The target is an archaeal nicotinamide-nucleotide adenylyltransferase, an enzyme of NAD biosynthesis. The site combines loops rich in basic residues, a partly hydrophobic helix, and a tail ending in tryptophan.

Target sequence: MERALIIGRFQPFHLGHLMLAREALKECDELIIAIASAQFNYLEKDPFTAGERVWMIHEALKDEQIDGRSMIERCYILAIPNDENNARWYAHLRSYLPPFHLVYTGNEYVAMLLSKEGIRVRTRLFKRDEYNASRIRALMLEGDEWRHLVPRAVAKVIDEINGVERLRVIARAESRPQEW

Starting minibinder, 94 residues: MKLSKKELKVLRDALKWALRNAMKGYRPGYKEIASYVKSKGGDEEFAKKLFDSLKKRAKESEDDDDHEIIYPVMTKDFGLTDDEALEVINEVLS

Co-folded model of the target and the binder:
């Protein structure tokens, strides 16, 4: 039995993340979707709570089929708060997650850290210019089309929590543009 | 890219400072980066190169994560090894 890891903030979970999850389940028996920075919410960069992100991912995976089964049947969805000590990052991660053998990531830093621990790395890039959480949040703020960039279930949860208006309220309170 | 010893020290100092601020929720803009780089003995040209690299990697970031952005700036754009880059990141907490 092999288990893969996908780790990210998922602010929000988008189609690039879903495609990566599908690729991981073609190779492995189970998948961990680990929500990083679980303690952050109601910020422009982190508008959604850990619970809301769990809900979005759960509904998205429940709606998806692989090999005649719902993807949720083969996934763990786990939230991890940040650790103060970066040098203990792997031990911190291990204390929150079941064992895993592969990581699917486009994040070169995560890939480097896990590779040093003997975790096999898989890199799949799914339209990074299009499937990008920062871009999706910017589209929400500007009133532009964003729904086609996320799973339908994620868009539904965002609507139920009034998430676009939450983000707009947060953005009006912040005064400094992000240059990078 | 090949860095002099002076340029490497300036880079390390600037990225530690930038990462510390980013982790507190504030990514320094160009003017702040240029001012800091100059205060550490660097010049405007170095500051612009650093800022352009940060901007490029932020645009490529899937998760808009501070470490995801800064790591390839160090390894791909300024030629640091993985160990050198990790040392910079680990020093942010010390």
């Amino acid at each position: 039995m092999e288990r893969a890891l996908i780790i990210g903030r998922f602010q929000p979970f988008h189609l690039g993340h879903l495609m990566l999850a599908r690729e991981a389940l073609k190779e492995c028996d189970e998948l961990i979707i680990a929500i990083a920075s679980a303690q952050f919410n109601y910020l422009e960069k982190d508008p959604f709570t850990a619970g809301e992100r769990v809900w979005m991912i759960h509904e998205a995976l429940k709606d998806e089929q692989i090999d005649g089964r719902s993807m949720i049947e083969r996934c763990y969805i786990l939230a991890i708060p940040n650790d103060e000590n970066n040098a203990r990052w792997y031990a911190h991660l291990r204390s929150y997650l079941p064992p895993f053998h592969l990581v699917y990531t486009g994040n070169e830093y995560v890939a480097m850290l896990l590779s040093k621990e003997g975790i096999r790395v898989r890199t799949r890039l799914f339209k990074r210019d299009e499937y990008n959480a920062s871009r999706i949040r910017a589209l929400m703020l500007e009133g532009d089309e964003w729904r086609h960039l996320v799973p339908r279930a994620v868009a539904k949860v965002i609507d139920e929590i009034n998430g676009v208006e939450r983000l707009r309220v947060i953005a009006r309170a912040e005064s400094r543009p992000q240059e990078w | 890219m090949k860095l002099s010893k002076k340029e490497l020290k300036v880079l390390r100092d600037a990225l530690k400072w930038a990462l510390r601020n980013a982790m507190k929720g504030y990514r320094p803009g160009y003017k702040e980066i240029a001012s800091y780089v100059k205060s550490k003995g660097g010049d405007e040209e170095f500051a612009k190169k650093l800022f352009d690299s940060l901007k490029k990697r932020a645009k490529e970031s899937e998760d808009d994560d501070d470490h995801e952005i800064i790591y390839p700036v160090m390894t791909k754009d300024f030629g640091l090894t993985d160990d050198e880059a990790l040392e910079v990141i680990n020093e942010v907490l010390s």

All structures and binding outcomes here are computed, and none is measured in the lab. Each mutant carries one edit to the binder and is compared with the best design so far, from which it is made.

## Mutant 1: p.Tyr71Leu

Tyr71, in binder helix 4, rests against target Glu108, Tyr109 and Met112. Is p.Tyr71Leu worth synthesizing for tighter binding?

Prediction: Probably not; modelled binding looks unchanged. Leucine reaches the same residues, suggesting that an aliphatic side chain can stand in for the ring in this setting. The starting design is retained.

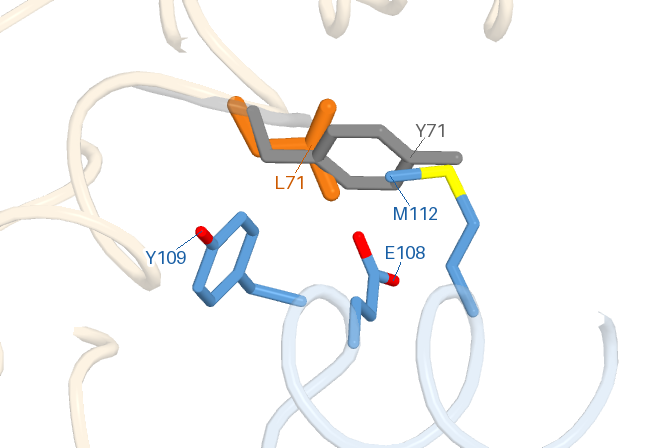
The p.Tyr71Leu edit, with the old side chain in gray, the new in orange, and target Glu108, Tyr109 and Met112 in blue. Each close-up shows one of several predicted models, with close polar atoms joined by dashes; the text goes by what most predictions agree on, which may be fewer bonds.

## Mutant 2: p.His67Phe

His67, also in binder helix 4, lies against target Tyr109. Does p.His67Phe bind more tightly or more loosely than the best design so far?

Prediction: More tightly, as computed. Phenylalanine keeps the same partner, and its larger, nonpolar ring plausibly suits the tyrosine surface better than a polar imidazole does. This edit is carried forward.

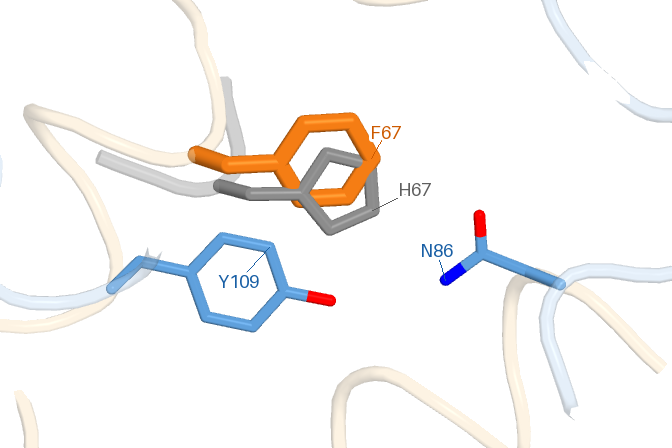
The p.His67Phe edit beside target Asn86 and Tyr109.

## Mutant 3: p.Gly29Tyr

Gly29 sits in a binder loop and only grazes target Glu179. Is p.Gly29Tyr good or bad for binding?

Prediction: Bad; expected binding weakens. Tyrosine meets target Glu179 and hydrogen-bonds to the backbone of target Pro177, but binder Arg27 loses touch with target Gln178. The loop may need glycine's conformational freedom more than added contact, so Gly29 stays.

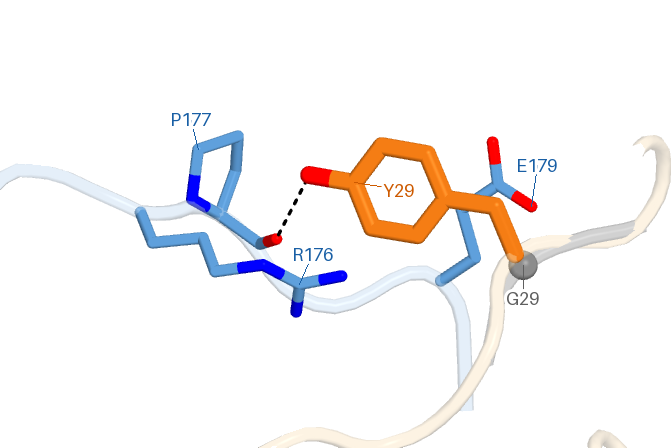
The p.Gly29Tyr edit near target Arg176, Pro177 and Glu179, with the old binder overlaid on the new pose.

## Mutant 4: p.Phe51Tyr

Phe51, in binder helix 3, presses against Glu179 and Trp180 of the target's tail. If tighter binding is the goal, is p.Phe51Tyr worth making?

Prediction: Probably not; computed binding is about the same. Tyrosine only brushes those residues, perhaps because its hydroxyl needs room or water, yet the lighter contact seems to cost little. Phe51 is kept.

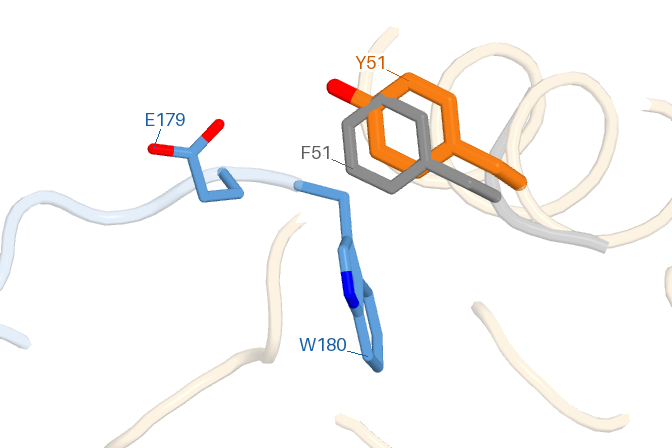
The p.Phe51Tyr edit beside target Glu179 and Trp180.

## Mutant 5: p.Asp63Glu

Binder loop residue Asp63 nestles against target Gly8 and Arg9 and hydrogen-bonds to the target backbone at Arg9 and Phe10. Would p.Asp63Glu tighten or loosen binding?

Prediction: It is expected to loosen it. Glutamate gains a salt bridge to target Arg9 but loses the bond to Phe10. The charge is the same, so the extra methylene probably spoils the fit against this backbone. Asp63 stays.

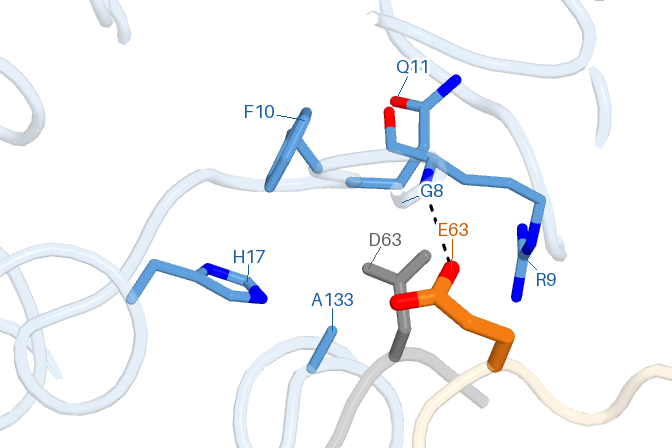
The p.Asp63Glu edit among target Gly8, Arg9 and Phe10.

## Mutant 6: p.Glu68Lys

Glu68, in binder helix 4, touches target Asn107 and forms a salt bridge with target Arg128. Good or bad for binding: p.Glu68Lys?

Prediction: Bad, with a large computed loss. The mutant cannot be placed reliably, so its contacts are unknown. Repulsion between lysine and target Arg128 is a plausible cause, since mutant 4 loses the salt bridge without evident harm. The edit is dropped.

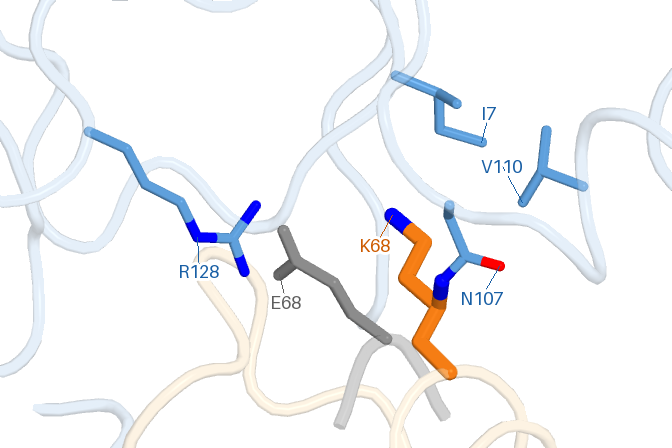
The p.Glu68Lys edit near target Asn107 and Arg128.

## Mutant 7: p.Leu93Ile

Leu93, in binder helix 5, leans on target Asn86. Does p.Leu93Ile merit synthesis as a tighter binder?

Prediction: Probably not; predicted binding holds level. Isoleucine keeps that contact, which apparently accepts either branching pattern in a side chain of this size. Leu93 remains.

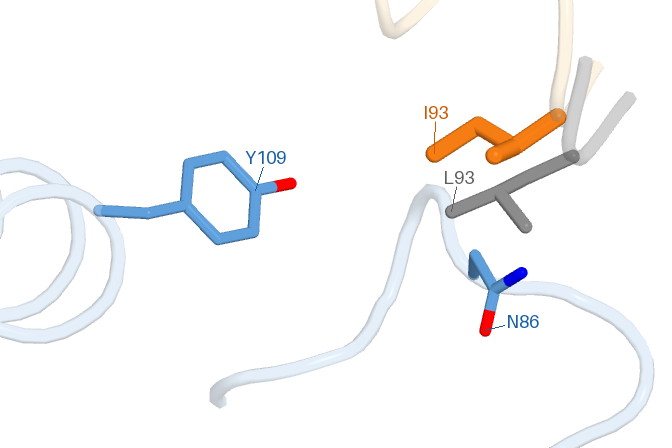
The p.Leu93Ile edit beside target Asn86 and Tyr109.

## Mutant 8: p.Glu62Pro

Binder loop residue Glu62 uses its backbone to hydrogen-bond with target His14 and the backbone of target Ala133. Does p.Glu62Pro hold the target more tightly or more loosely?

Prediction: Neither; it is modelled to bind about as well. Proline preserves both bonds, suggesting that the path of the main chain matters more here than the acidic side chain. The edit is not adopted.

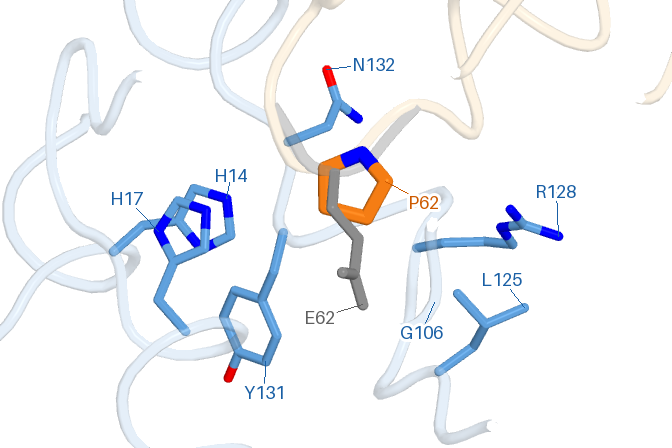
The p.Glu62Pro edit among target His14, His17, Arg128 and Asn132.

## Mutant 9: p.Glu62Asp

Binder Glu62, with its backbone bonds to target His14 and Ala133, can also be shortened without losing its charge. Is p.Glu62Asp good or bad for binding?

Prediction: Neither; expected binding is much the same. Aspartate hydrogen-bonds through its side chain to target His14, His17 and the Ala133 backbone. Losses elsewhere, including the bond from binder Asp64 to target Arg9, may offset these gains. Glu62 stays.

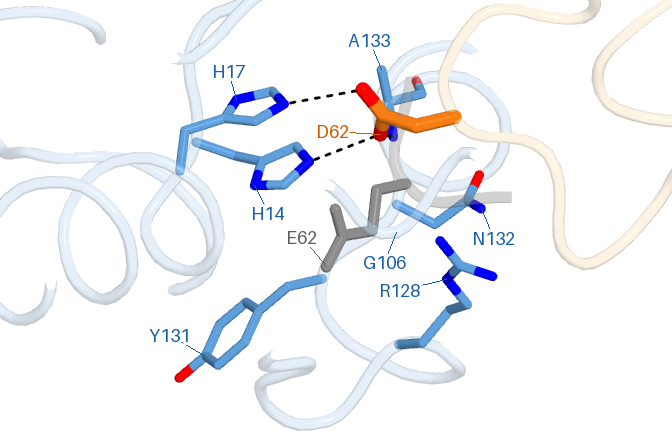
The p.Glu62Asp edit among target His14, His17 and Ala133.

## Mutant 10: p.Asp63Ile

The carboxylate of binder Asp63 engages the target backbone at Arg9 and Phe10. Is p.Asp63Ile worth making to strengthen binding?

Prediction: No, it is expected to bind far worse. The binder shifts, and isoleucine meets target Ile7 and Ala36 instead. A hydrocarbon side chain cannot accept hydrogen bonds, which likely deprives the loop of an anchor. The edit is discarded.

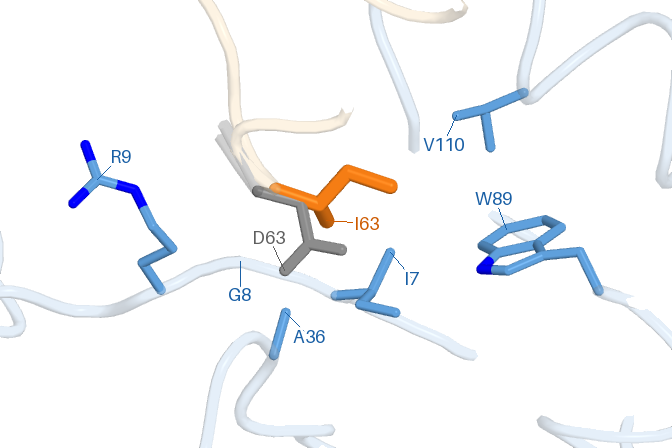
The p.Asp63Ile edit near target Ile7, Arg9 and Ala36, with the old binder overlaid on the new pose.

## Mutant 11: p.Ser61Val

Ser61, in the same binder loop, hydrogen-bonds through its backbone to target Asn132. Is binding tighter or looser with p.Ser61Val?

Prediction: Looser, as modelled. Valine keeps the bond, but binder Lys59 and Asp64 lose their backbone bonds to target Asn132 and Arg9, respectively. A bulkier side chain may disturb the surrounding loop. Ser61 is retained.

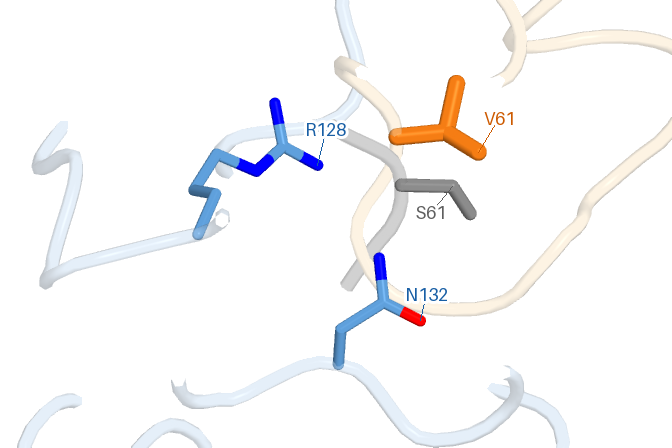
The p.Ser61Val edit beside target Arg128 and Asn132.

## Mutant 12: p.Asp63His

Binder Asp63 fits against the target loop running from Gly8 to Phe10. Good or bad for binding: p.Asp63His?

Prediction: Bad; computed binding falls sharply. No dependable arrangement of the complex emerges, so there are no new contacts to interpret. Histidine, though polar, presumably cannot mimic a short, negatively charged side chain facing backbone amides. Asp63 is kept.

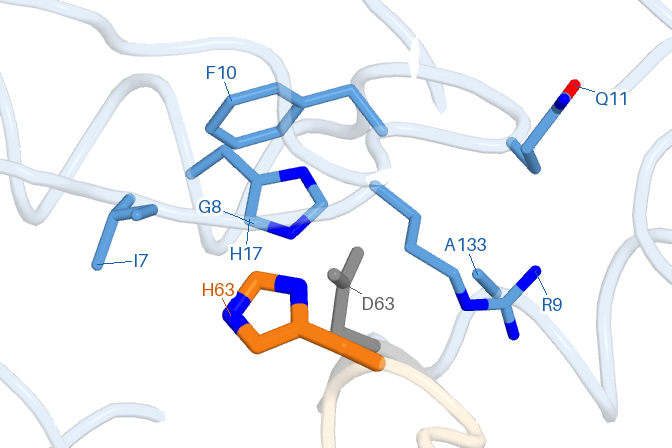
The p.Asp63His edit near target Gly8, Arg9 and Phe10.

## Mutant 13: p.Lys76Arg

Lys76, in binder helix 4, lies against target Glu108 and forms a salt bridge with it. Is p.Lys76Arg worth synthesizing for tighter binding?

Prediction: Yes, likely so; predicted binding improves. Arginine makes the same kinds of contact, while binder Glu68 loses its salt bridge to target Arg128, so the contacts alone do not explain the gain. The broad guanidinium group may pair better with the carboxylate. This edit is carried forward alongside p.His67Phe.

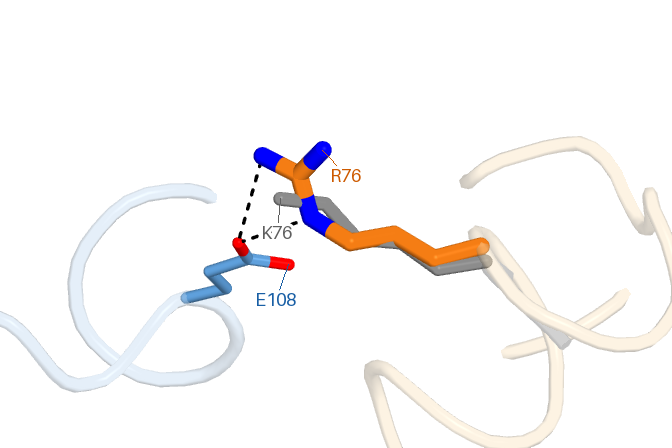
The p.Lys76Arg edit beside target Glu108.

## Mutant 14: p.Lys59Pro

Lys59, late in binder helix 3, makes a backbone hydrogen bond to target Asn132. Does p.Lys59Pro bind more tightly or more loosely than the best design so far?

Prediction: More loosely, as computed. Proline scarcely reaches that asparagine, and binder Glu62, Asp63 and Asp64 each lose some contact. Its rigid ring and missing amide hydrogen probably distort the helix end and the loop beyond. Lys59 stays.

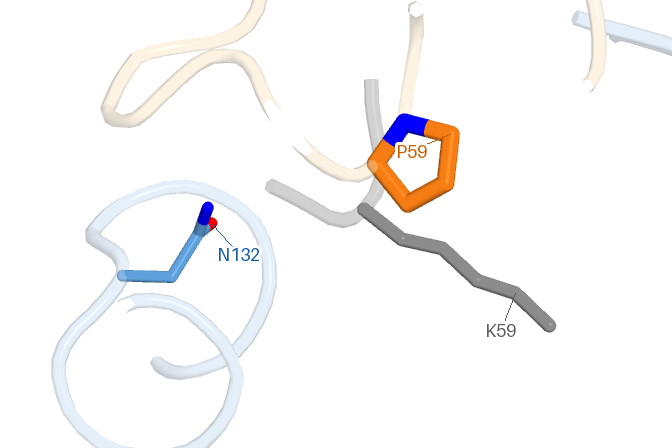
The p.Lys59Pro edit beside target Asn132.

## Mutant 15: p.Tyr71Leu

Binder Tyr71 still touches target Glu108, Tyr109 and Met112, now in a design carrying Phe67 and Arg76. Is p.Tyr71Leu good or bad for binding here?

Prediction: Bad, with a large drop in modelled binding. Leucine again keeps those partners, but binder Glu62 loses its bonds to target His14 and Ala133, and binder Asp63 leaves target Gly8. The contrast with mutant 1 suggests that the ring helps position this version of the binder, though neither retained edit can be singled out as the cause. Tyr71 remains.

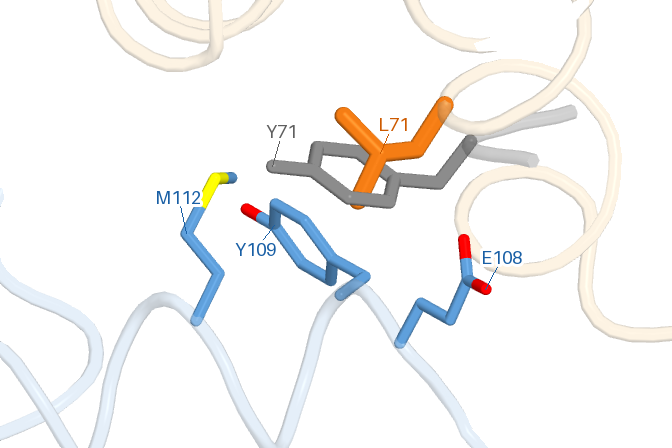
The p.Tyr71Leu edit among target Glu108, Tyr109 and Met112.

## Mutant 16: p.Ala22Asp

Ala22, in binder helix 1, makes only glancing contact with target Trp180. Would p.Ala22Asp be worth making for a tighter hold?

Prediction: No, it is expected to bind worse. Aspartate forms a salt bridge with target Lys45, but binder Asp66 loses its own bridge to that lysine. The edit seems merely to swap partners, possibly while paying to strip water from another charge. It is set aside.

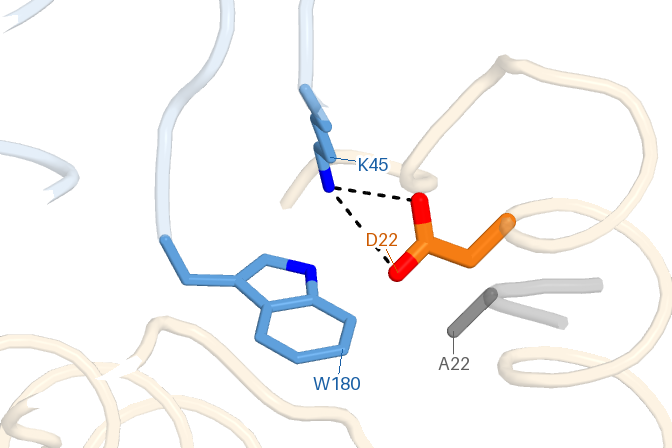
The p.Ala22Asp edit near target Lys45 and Trp180.

## Mutant 17: p.Leu54Phe

Leu54, in binder helix 3, sits against target Trp180. Does p.Leu54Phe tighten or loosen binding?

Prediction: Neither; predicted binding is about equal. Phenylalanine touches the same tryptophan and other contacts are unchanged, so leucine probably supplies enough hydrophobic surface already. Leu54 is kept.

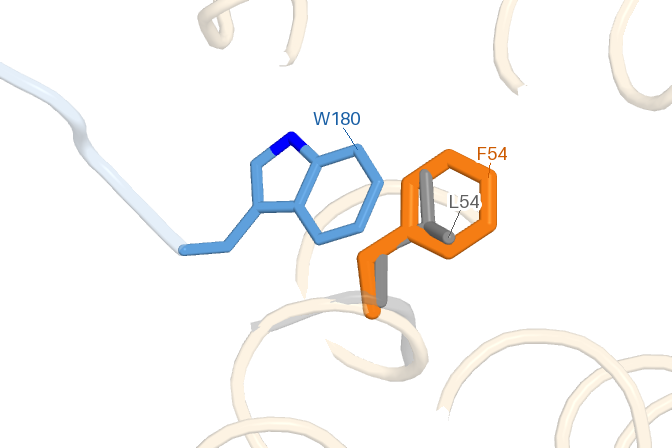
The p.Leu54Phe edit beside target Trp180.

## Mutant 18: p.Ser61Asn

Binder loop residue Ser61 meets target Asn132 through a backbone hydrogen bond. Good or bad for binding: p.Ser61Asn?

Prediction: Bad; computed binding is far weaker. That bond survives, but binder Lys59 loses its bond to target Asn132, and binder Glu62 loses those to target His14 and Ala133. Since both polar asparagine and nonpolar valine are disfavored, size is the likelier problem. Ser61 stays.

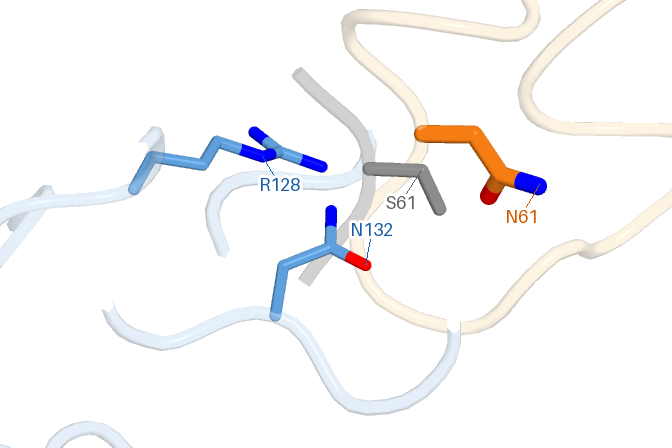
The p.Ser61Asn edit beside target Arg128 and Asn132.

## What the predictions favor

The best design overall is mutant 13, which combines p.His67Phe and p.Lys76Arg. It is predicted to bind better than the starting design, with a confidently modelled interface.

Final sequence: MKLSKKELKVLRDALKWALRNAMKGYRPGYKEIASYVKSKGGDEEFAKKLFDSLKKRAKESEDDDDFEIIYPVMTRDFGLTDDEALEVINEVLS

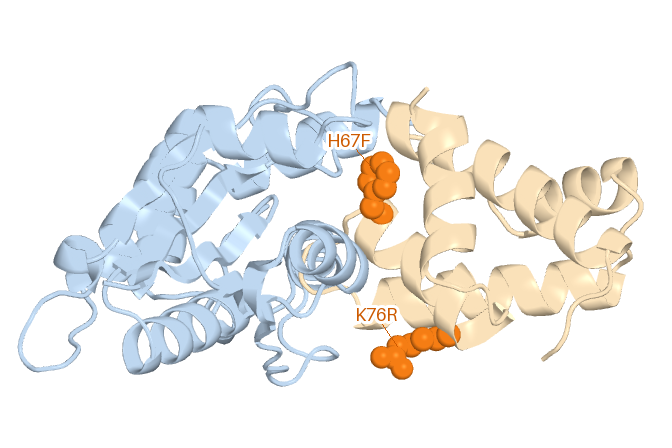
The final complex, with the target in pale blue, the binder in pale orange, and the edited side chains Phe67 and Arg76 as orange spheres.

The predictions favor a precisely shaped acidic loop against the target's Gly8 to Phe10 segment and around its Asn132 and Ala133. Among the residues tried, that means aspartate at binder position 63 and a small serine at 61, while position 62 accepts glutamate, aspartate or proline.

Along the target helix bearing Glu108, Tyr109 and Met112, they favor aromatic rings at binder positions 67 and 71, namely phenylalanine and tyrosine, with arginine at 76. Target Trp180 is more accommodating, accepting phenylalanine or tyrosine at binder position 51 and leucine or phenylalanine at 54. Binder position 93 likewise takes leucine or isoleucine.

In the binder, the predictions argue against proline at 59, added bulk at 29 or 61, a positive charge at 68, and a competing acid at 22. They favor refining existing contacts while preserving the loop's backbone hydrogen bonds, and an edit that looks harmless in one design needs checking again once other positions change.